User: My target is the UPF0201 protein AC479_01890 from Candidatus Bathyarchaeota: MDEVTVFIQAEIKSTESEEKVNSAIMNVFGDINTIIDSINESKILKCKLKGRESLFRFKDMLRLDRIRDASRKALLKCIVGNKIVFFLNKQVAFVNHVSFSEEVSESPLGPIRVEIHSDNPKSLINWLAPKKIKSGD
My starting antibody Fv is: VH: QVQLVQSGAEVKKPGASVKVSCKASGYTFTYHDINWMRQAPGQGLEWMGWIDPLVGKATYADKFQGRVTFTLDTSISTAYMELSRLRSDDTAVYYCARPNLFDESALEYWGQGTLVTVSS VL: DVVMTQSPLSLPVTLGQPASISCRSSQSLQSYHGSNYLHWYLQKPGQSPQLLIYLASRRASGVPDRFSGSGSGTDFTLKISRVEAEDVGVYYCMQTFQDPHTFGQGTKLEIK

In silico complex, binder last:
Amino acid sequence: MDEVTVFIQAEIKSTESEEKVNSAIMNVFGDINTIIDSINESKILKCKLKGRESLFRFKDMLRLDRIRDASRKALLKCIVGNKIVFFLNKQVAFVNHVSFSEEVSESPLGPIRVEIHSDNPKSLINWLAPKKIKSGD
Amino acid sequence: QVQLVQSGAEVKKPGASVKVSCKASGYTFTYHDINWMRQAPGQGLEWMGWIDPLVGKATYADKFQGRVTFTLDTSISTAYMELSRLRSDDTAVYYCARPNLFDESALEYWGQGTLVTVSS
Amino acid sequence: DVVMTQSPLSLPVTLGQPASISCRSSQSLQSYHGSNYLHWYLQKPGQSPQLLIYLASRRASGVPDRFSGSGSGTDFTLKISRVEAEDVGVYYCMQTFQDPHTFGQGTKLEIK
């Protein structure tokens, strides 16, 4: 059984509301418990989840936003060993959509960092964003 | 304040086993992996693997597969590394380490090290 | 396994002068989004390793700004702009792009 672990974090900039950053993460990953750590006056919102069920909302958003093909290609490139490491646009997540970002975001607010541990990252990605067949999904 | 405190030095004979502890404090134990490294006297660092404390899943470097076991006691925020069938070339300082907040592969917090000496 | 090769292995330096350490990997450590999974550690005599630089160029917390890292792909450099007595020790690069994670051989920095 693939024992998936999902680690999610985002910096809370001094100009941001903790509630808005938390909402951005919850929009993508559902109702989850988060922790805030402080380092040198910076705040980091963190969450660690287990199981594929923790990714159900993210999977649904890729389908509903009709970005499964693009997302699958992007996620495959984000494999690092037994991990998938990718970044989401925080502002897009806040308005309940998914947009992949760079690690050093052009946005001054920074990205949401997602790290998924899986024994079979390719299989997990195919489950998250299955290839679309034209006869209907 | 994040701290990793390891058990004391050990002297073992070939063929025995050793179990090194690593007690974590100053953070939520299940939120960060524990990595294990070793360093033979006068030599460089060698990665042995890591364990995810949330699910108890360990990954071992192939070299140690079958001889090393990583375990946990989450009630006391402690990780353990057990190395069996010890040989003289297992004499080393063993380290546990935890990643920094920004990248789960960058090991920012290290234990003080545990010297294991294997001699007949 | 990814082989990490450091040069030089021994680095005598005069106090106040710059120092530079090279690290080369047998394959690219760069992910699609541009991150380089290469980290630098200093092990001072009798101490545990301490993280200096992560992801090739990011300074770890509490590390002085005289330390800087650069490079991408397979070639990486750690620079010390002005060596101080407390910088003595062995410097290691480490890749975490691929399992098993591997270290370079180490570079021993000494004051002349």
């Amino acid at each position: 059984m693939d024992e998936v672990t999902v680690f999610i974090q985002a910096e809370i900039k001094s100009t941001e509301s903790e509630e808005k950053v938390n909402s951005a993460i919850m929009n993508v990953f559902g109702d989850i418990n988060t922790i805030i750590d402080s380092i040198n006056e910076s705040k980091i919102l963190k969450c660690k989840l287990k199981g594929r069920e923790s990714l159900f909302r993210f999977k649904d958003m890729l389908r509903l936003d009709r970005i499964r093909d693009a997302s699958r290609k992007a996620l495959l490139k984000c494999i690092v060993g037994n991990k998938i490491v990718f970044f989401l646009n925080k502002q897009v997540a806040f308005v309940n959509h998914v947009s992949f970002s760079e690690e050093v975001s052009e946005s001054p607010l920074g990205p949401i960092r997602v790290e998924i541990h899986s024994d079979n990252p390719k299989s997990l990605i195919n489950w998250l964003a299955p290839k679309k067949i034209k006869s209907g999904d | 304040q994040v701290q990793l405190v390891q058990s004391g030095a050990e002297v073992k004979k070939p063929g025995a086993s050793v179990k090194v502890s690593c007690k974590a404090s100053g953070y939520t134990f299940t939120y960060h992996d524990i990595n294990w490294m070793r360093q033979a006297p006068g030599q460089g660092l060698e990665w042995m693997g890591w364990i995810d404390p949330l699910v108890g899943k360990a990954t071992y470097a192939d070299k140690f597969q079958g001889r090393v076991t990583f375990t946990l006691d989450t009630s006391i925020s402690t990780a353990y590394m057990e190395l069996s069938r010890l040989r003289s070339d297992d004499t080393a300082v063993y380290y546990c380490a935890r990643p920094n907040l920004f990248d789960e592969s960058a090991l920012e917090y290290w234990g003080q090290g545990t010297l294991v000496t294997v001699s007949s | 396994d990814v082989v990490m090769t450091q040069s030089p292995l021994s680095l005598p330096v005069t106090l106040g002068q710059p120092a530079s350490i090279s690290c080369r990997s047998s394959q690219s450590l760069q992910s699609y989004h541009g991150s380089n999974y290469l980290h630098w550690y200093l092990q001072k005599p009798g101490q545990s390793p301490q993280l200096l630089i992560y992801l090739a160029s990011r300074r770890a917390s509490g590390v002085p700004d005289r330390f800087s890292g650069s490079g991408s792909g397979t070639d990486f450099t750690l620079k010390i702009s002005r060596v101080e007595a407390e910088d003595v020790g062995v410097y290691y690069c480490m890749q975490t792009f691929q399992d098993p994670h591997t270290f370079g051989q180490g570079t021993k920095l000494e004051i002349k």
How does it sit?

Expert: The structures and binding effects here are computed, not measured. Numbering is sequential along each chain; HC and LC mark the antibody's heavy and light chains, and unprefixed residues are the target's.

The heavy loops cover target strands, with HC Y31 against I35 and K46 through K48. On the light side, LC Y32 meets helical K77 and LC H33 meets F87.

User: HC L101 touches D37, I39 and K46. Is the HC L101→D mutant stronger or weaker than the start?

Expert: Stronger, by prediction, so it becomes the current lead. The aspartate keeps a backbone hydrogen bond to Q9 and forms a salt bridge with K46. An acid may suit this lysine-bearing strand, despite nearby D37.

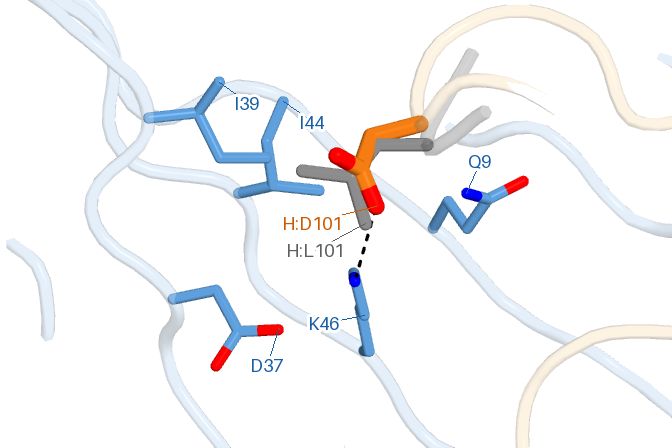
HC L101→D beside Q9, D37, I39 and K46, with the old side chain gray, the new orange and target residues blue. Only one of the repeated predictions is pictured each time, with dashes for its possible hydrogen bonds; some don't hold up in repeat predictions, and the text doesn't count them.

User: Evaluate HC Y31→R + HC H32→Y + LC G34→R. The tyrosine now also touches F7, the histidine hydrogen-bonds to K46, and the glycine grazes E102.

Expert: It is predicted to underperform the current lead badly, with no reliable placement. Arginine near K46 and K48 may be repelled, but no replacement is isolated.

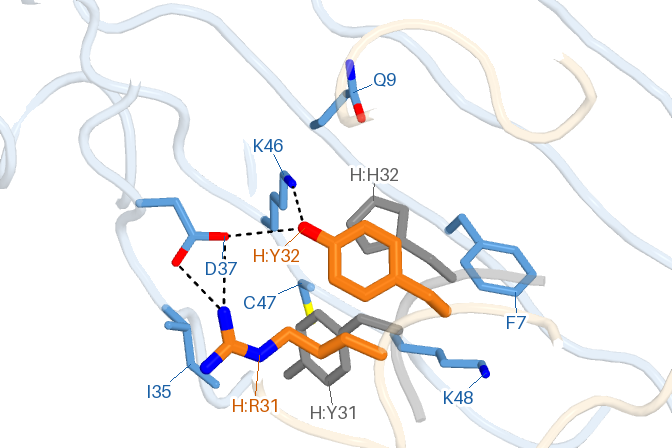
HC Y31→R + HC H32→Y near F7, I35, K46 and K48.

User: Can HC T30→L + LC Y37→L + LC R58→K out-bind the current lead? The old residues respectively make a backbone hydrogen bond to K48, brush V80 and V85, and pair with E103.

Expert: No, its predicted binding falls far short. Its position on the target is uncertain, so contacts cannot explain why.

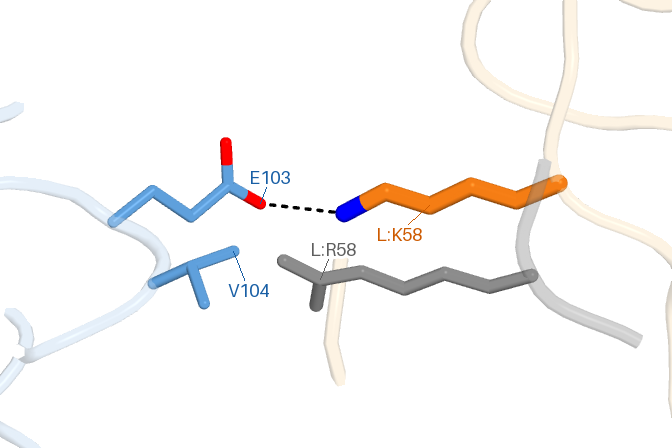
LC R58→K near E103 and V104.

User: LC Y32 rests against A74 and K77. Is LC Y32→P stronger or weaker?

Expert: Much weaker in the prediction, without a dependable bound structure. Proline removes the aromatic surface and may distort the loop.

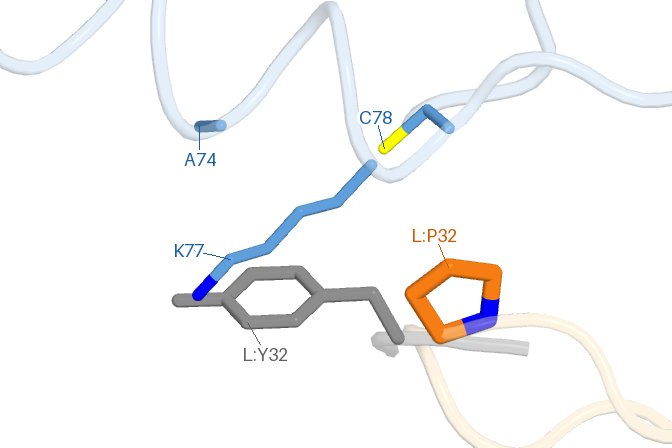
LC Y32→P near A74, K77 and C78.

User: LC H33 lies against F87 and E102. Evaluate LC H33→V.

Expert: It is expected to underperform the current lead. Valine only grazes C78, and is probably too short to reach histidine's partners.

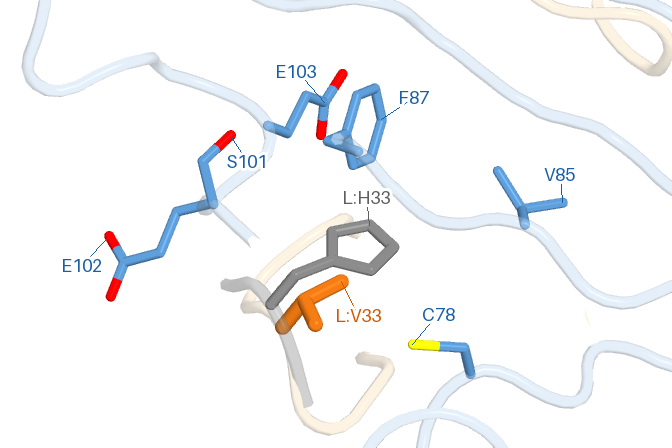
LC H33→V near C78, F87 and E102.

User: Can HC V55→N + HC D101→W + LC S35→K beat the current lead? The valine touches T5 and K50, the aspartate pairs with K46, and the serine hydrogen-bonds to E103.

Expert: No, it is computed to fall well short, and finds no convincing fit. Tryptophan might crowd the interface, though either other replacement could be responsible.

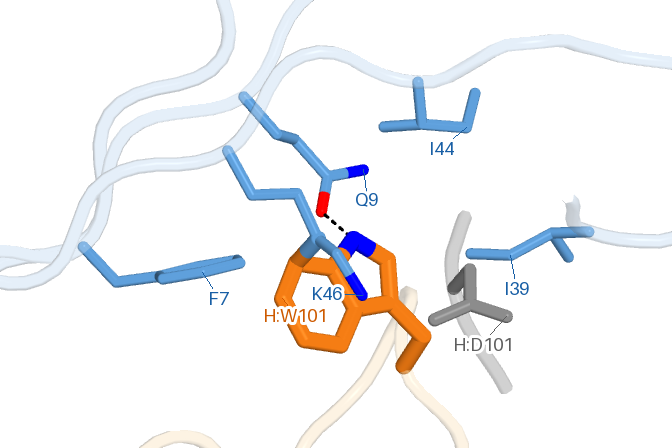
HC D101→W near Q9, I39 and K46.

User: HC H32 contacts F7 and K46, HC D33 pairs with K83, and HC E104 touches F7, R113 and E115. Is HC H32→Y + HC D33→N + HC E104→L stronger or weaker?

Expert: Stronger, as modelled, and all three carry forward. Tyrosine keeps the K46 hydrogen bond, asparagine makes only glancing contacts, and leucine lies against F7 and E115. Both former acids sat near E115, so reduced repulsion plausibly outweighs the lost K83 salt bridge.

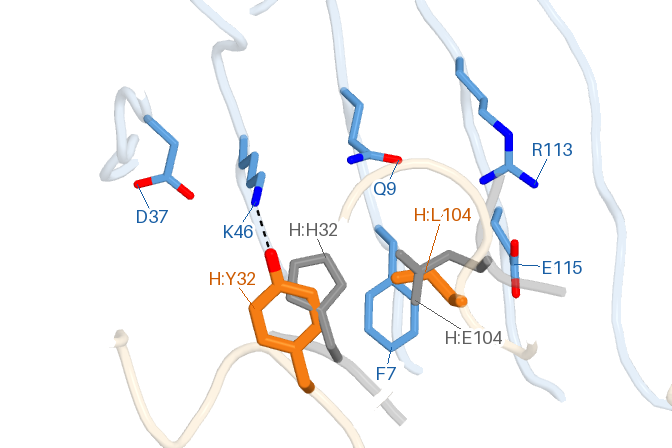
HC E104→L + HC H32→Y near F7, K46 and E115.

User: Evaluate HC V55→I + LC F97→Y. The valine meets T5 and K50; the phenylalanine meets V80.

Expert: It is predicted to outperform the current lead, and replaces it. Both positions keep their partners, while isoleucine adds E3 and tyrosine's backbone hydrogen-bonds to that of G81. Either addition could explain the gain.

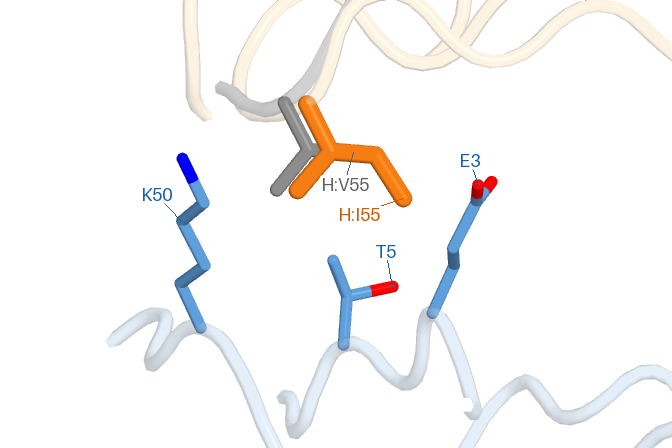
HC V55→I near E3, T5 and K50.

User: LC R58 forms a salt bridge with E103. Can LC R58→N out-bind the current lead?

Expert: No, the prediction is a tie, so arginine stays. Asparagine has no stable target contact, suggesting that this bridge is dispensable.

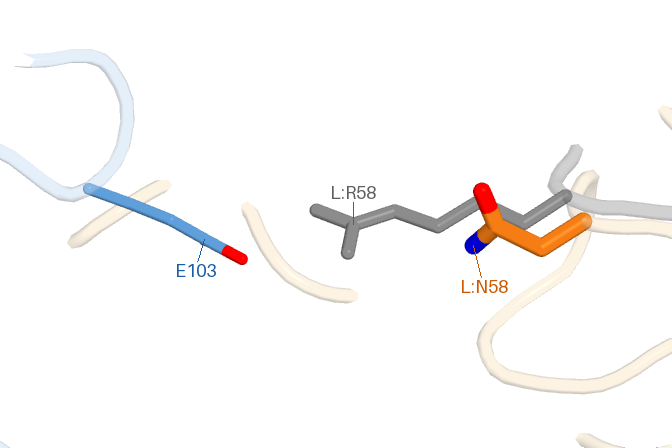
LC R58→N near E103.

User: Is HC Y31→W + LC H33→R + LC Y97→L stronger or weaker? HC Y31 covers F7 and K46 through K48; LC H33 contacts C78, V85, F87 and E102; LC Y97 meets V80 and G81.

Expert: Far weaker, by prediction. Tryptophan gains I35 but loses F7 and the backbone bond to K48. Arginine pairs with E102 but leaves V85 and F87, and leucine only skims its partners. These losses may add up.

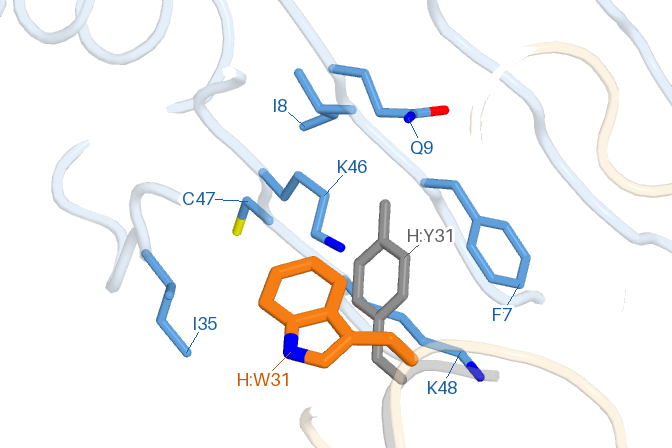
HC Y31→W near F7, I35, K46 and K48.

User: Evaluate LC R58→N + LC Q98→N. The arginine pairs with E103, while the glutamine has no lasting contact.

Expert: It is expected to match the current lead, and is not kept. The salt bridge disappears and LC N98 merely brushes G81, apparently adding little.

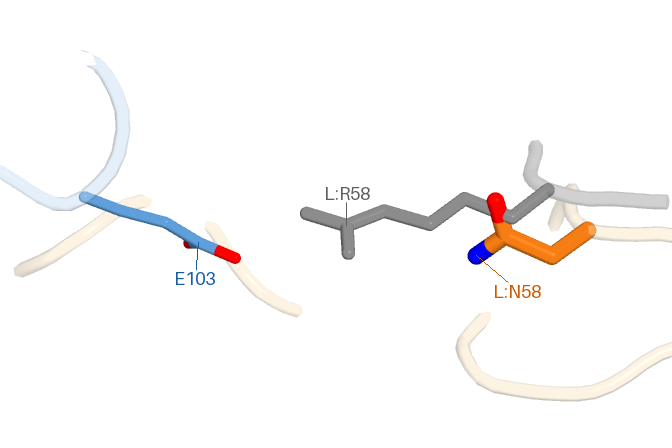
LC R58→N in the double mutant, near E103.

User: Can HC D101→E + LC D99→N + LC H101→Y out-bind the current lead? HC D101 contacts Q9, I39 and K46, LC D99 grazes N82, and LC H101 has no consistent partner.

Expert: No, it ties in the prediction, so the lead stands. Glutamate makes a backbone hydrogen bond to K46 instead of a salt bridge, and both light positions stay peripheral. That particular bridge seems optional.

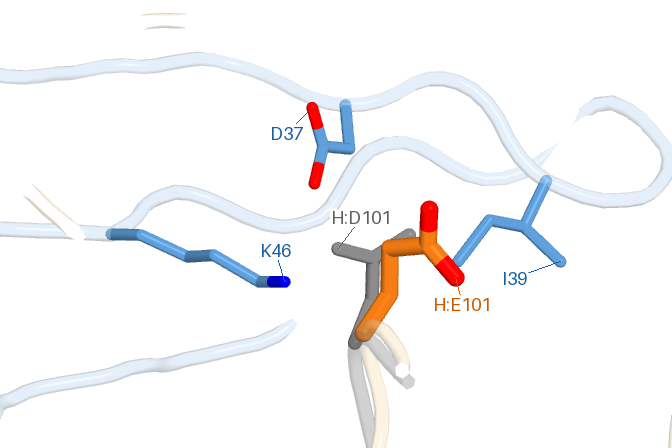
HC D101→E near D37, I39 and K46.

User: Is HC T28→D + HC E108→A + LC A56→G stronger or weaker? Only the threonine steadily touches the target, at I35.

Expert: Stronger, as computed, and all three are kept. Aspartate still touches I35, and the others remain out of steady contact. Elsewhere, HC Y31 reaches Q9, and HC F102 and HC D103 gain backbone hydrogen bonds to Q9 and R113 respectively. HC D101 loses both its K46 bridge and its closeness to D37. The benefit may be indirect, through loop adjustment.

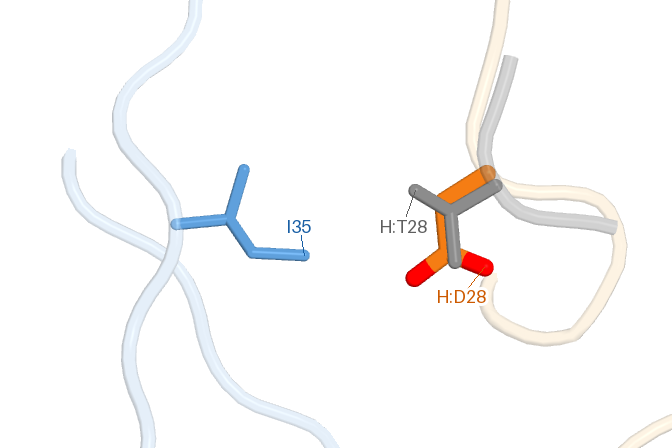
HC T28→D near I35.

User: Evaluate HC Y31→R + HC L54→P. The tyrosine spans F7, Q9 and K46 through K48; the leucine touches K48 and K50.

Expert: It is predicted to underperform the current lead by a wide margin. Arginine rests only on I35, proline scarcely reaches K50, and HC I55 loses E3 and T5. New polar contacts elsewhere apparently cannot make up for the lost packing.

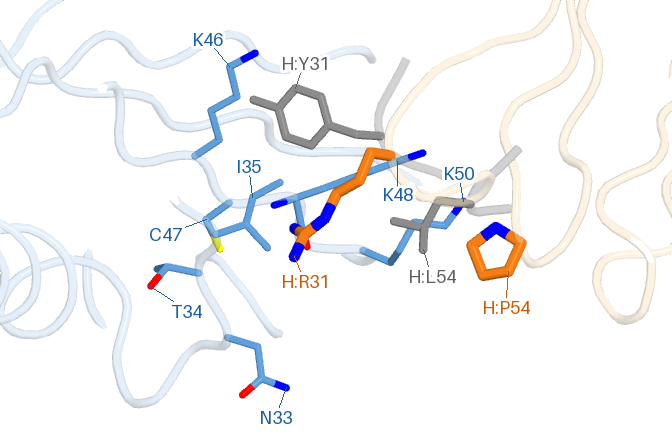
HC Y31→R + HC L54→P near I35, K46, K48 and K50.

User: Which design is best overall?

Expert: The one carrying HC T28→D + HC H32→Y + HC D33→N + HC V55→I + HC L101→D + HC E104→L + HC E108→A + LC A56→G + LC F97→Y. It is predicted to bind far better than the start, with a confidently modelled interface.

Its sequence is: VH: QVQLVQSGAEVKKPGASVKVSCKASGYDFTYYNINWMRQAPGQGLEWMGWIDPLIGKATYADKFQGRVTFTLDTSISTAYMELSRLRSDDTAVYYCARPNDFDLSALAYWGQGTLVTVSS VL: DVVMTQSPLSLPVTLGQPASISCRSSQSLQSYHGSNYLHWYLQKPGQSPQLLIYLGSRRASGVPDRFSGSGSGTDFTLKISRVEAEDVGVYYCMQTYQDPHTFGQGTKLEIK

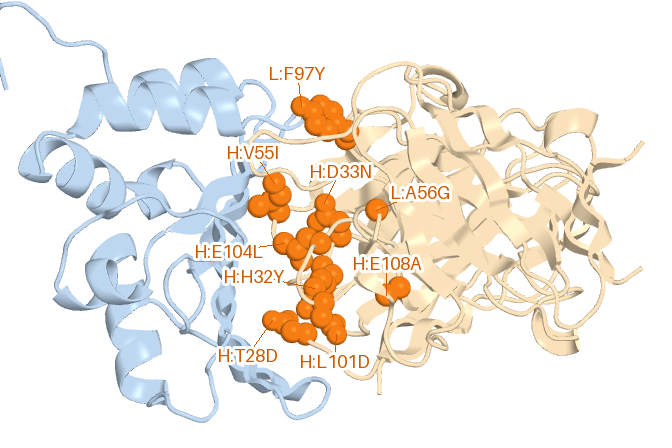
The final complex, with the target pale blue, the binder pale orange and changed side chains as orange spheres.

User: What does this target want from a binder?

Expert: The predictions favor tyrosine at HC 31 across F7, Q9 and the K46 to K48 strand, with hydrophobic side chains at HC 54 and HC 55 by K50. They favor an acid over leucine at HC 101, but neutral residues at HC 33 and HC 104 near E115. On the light side, they favor LC Y32 against K77, LC H33 against F87 and LC Y97 against V80, while LC R58's salt bridge appears optional.

Single replacements argue against proline at LC 32 and valine at LC 33. Arginine or tryptophan at HC 31, proline at HC 54 and tryptophan at HC 101 also look best avoided, although those warnings, like several of the preferences, rest on combined replacements.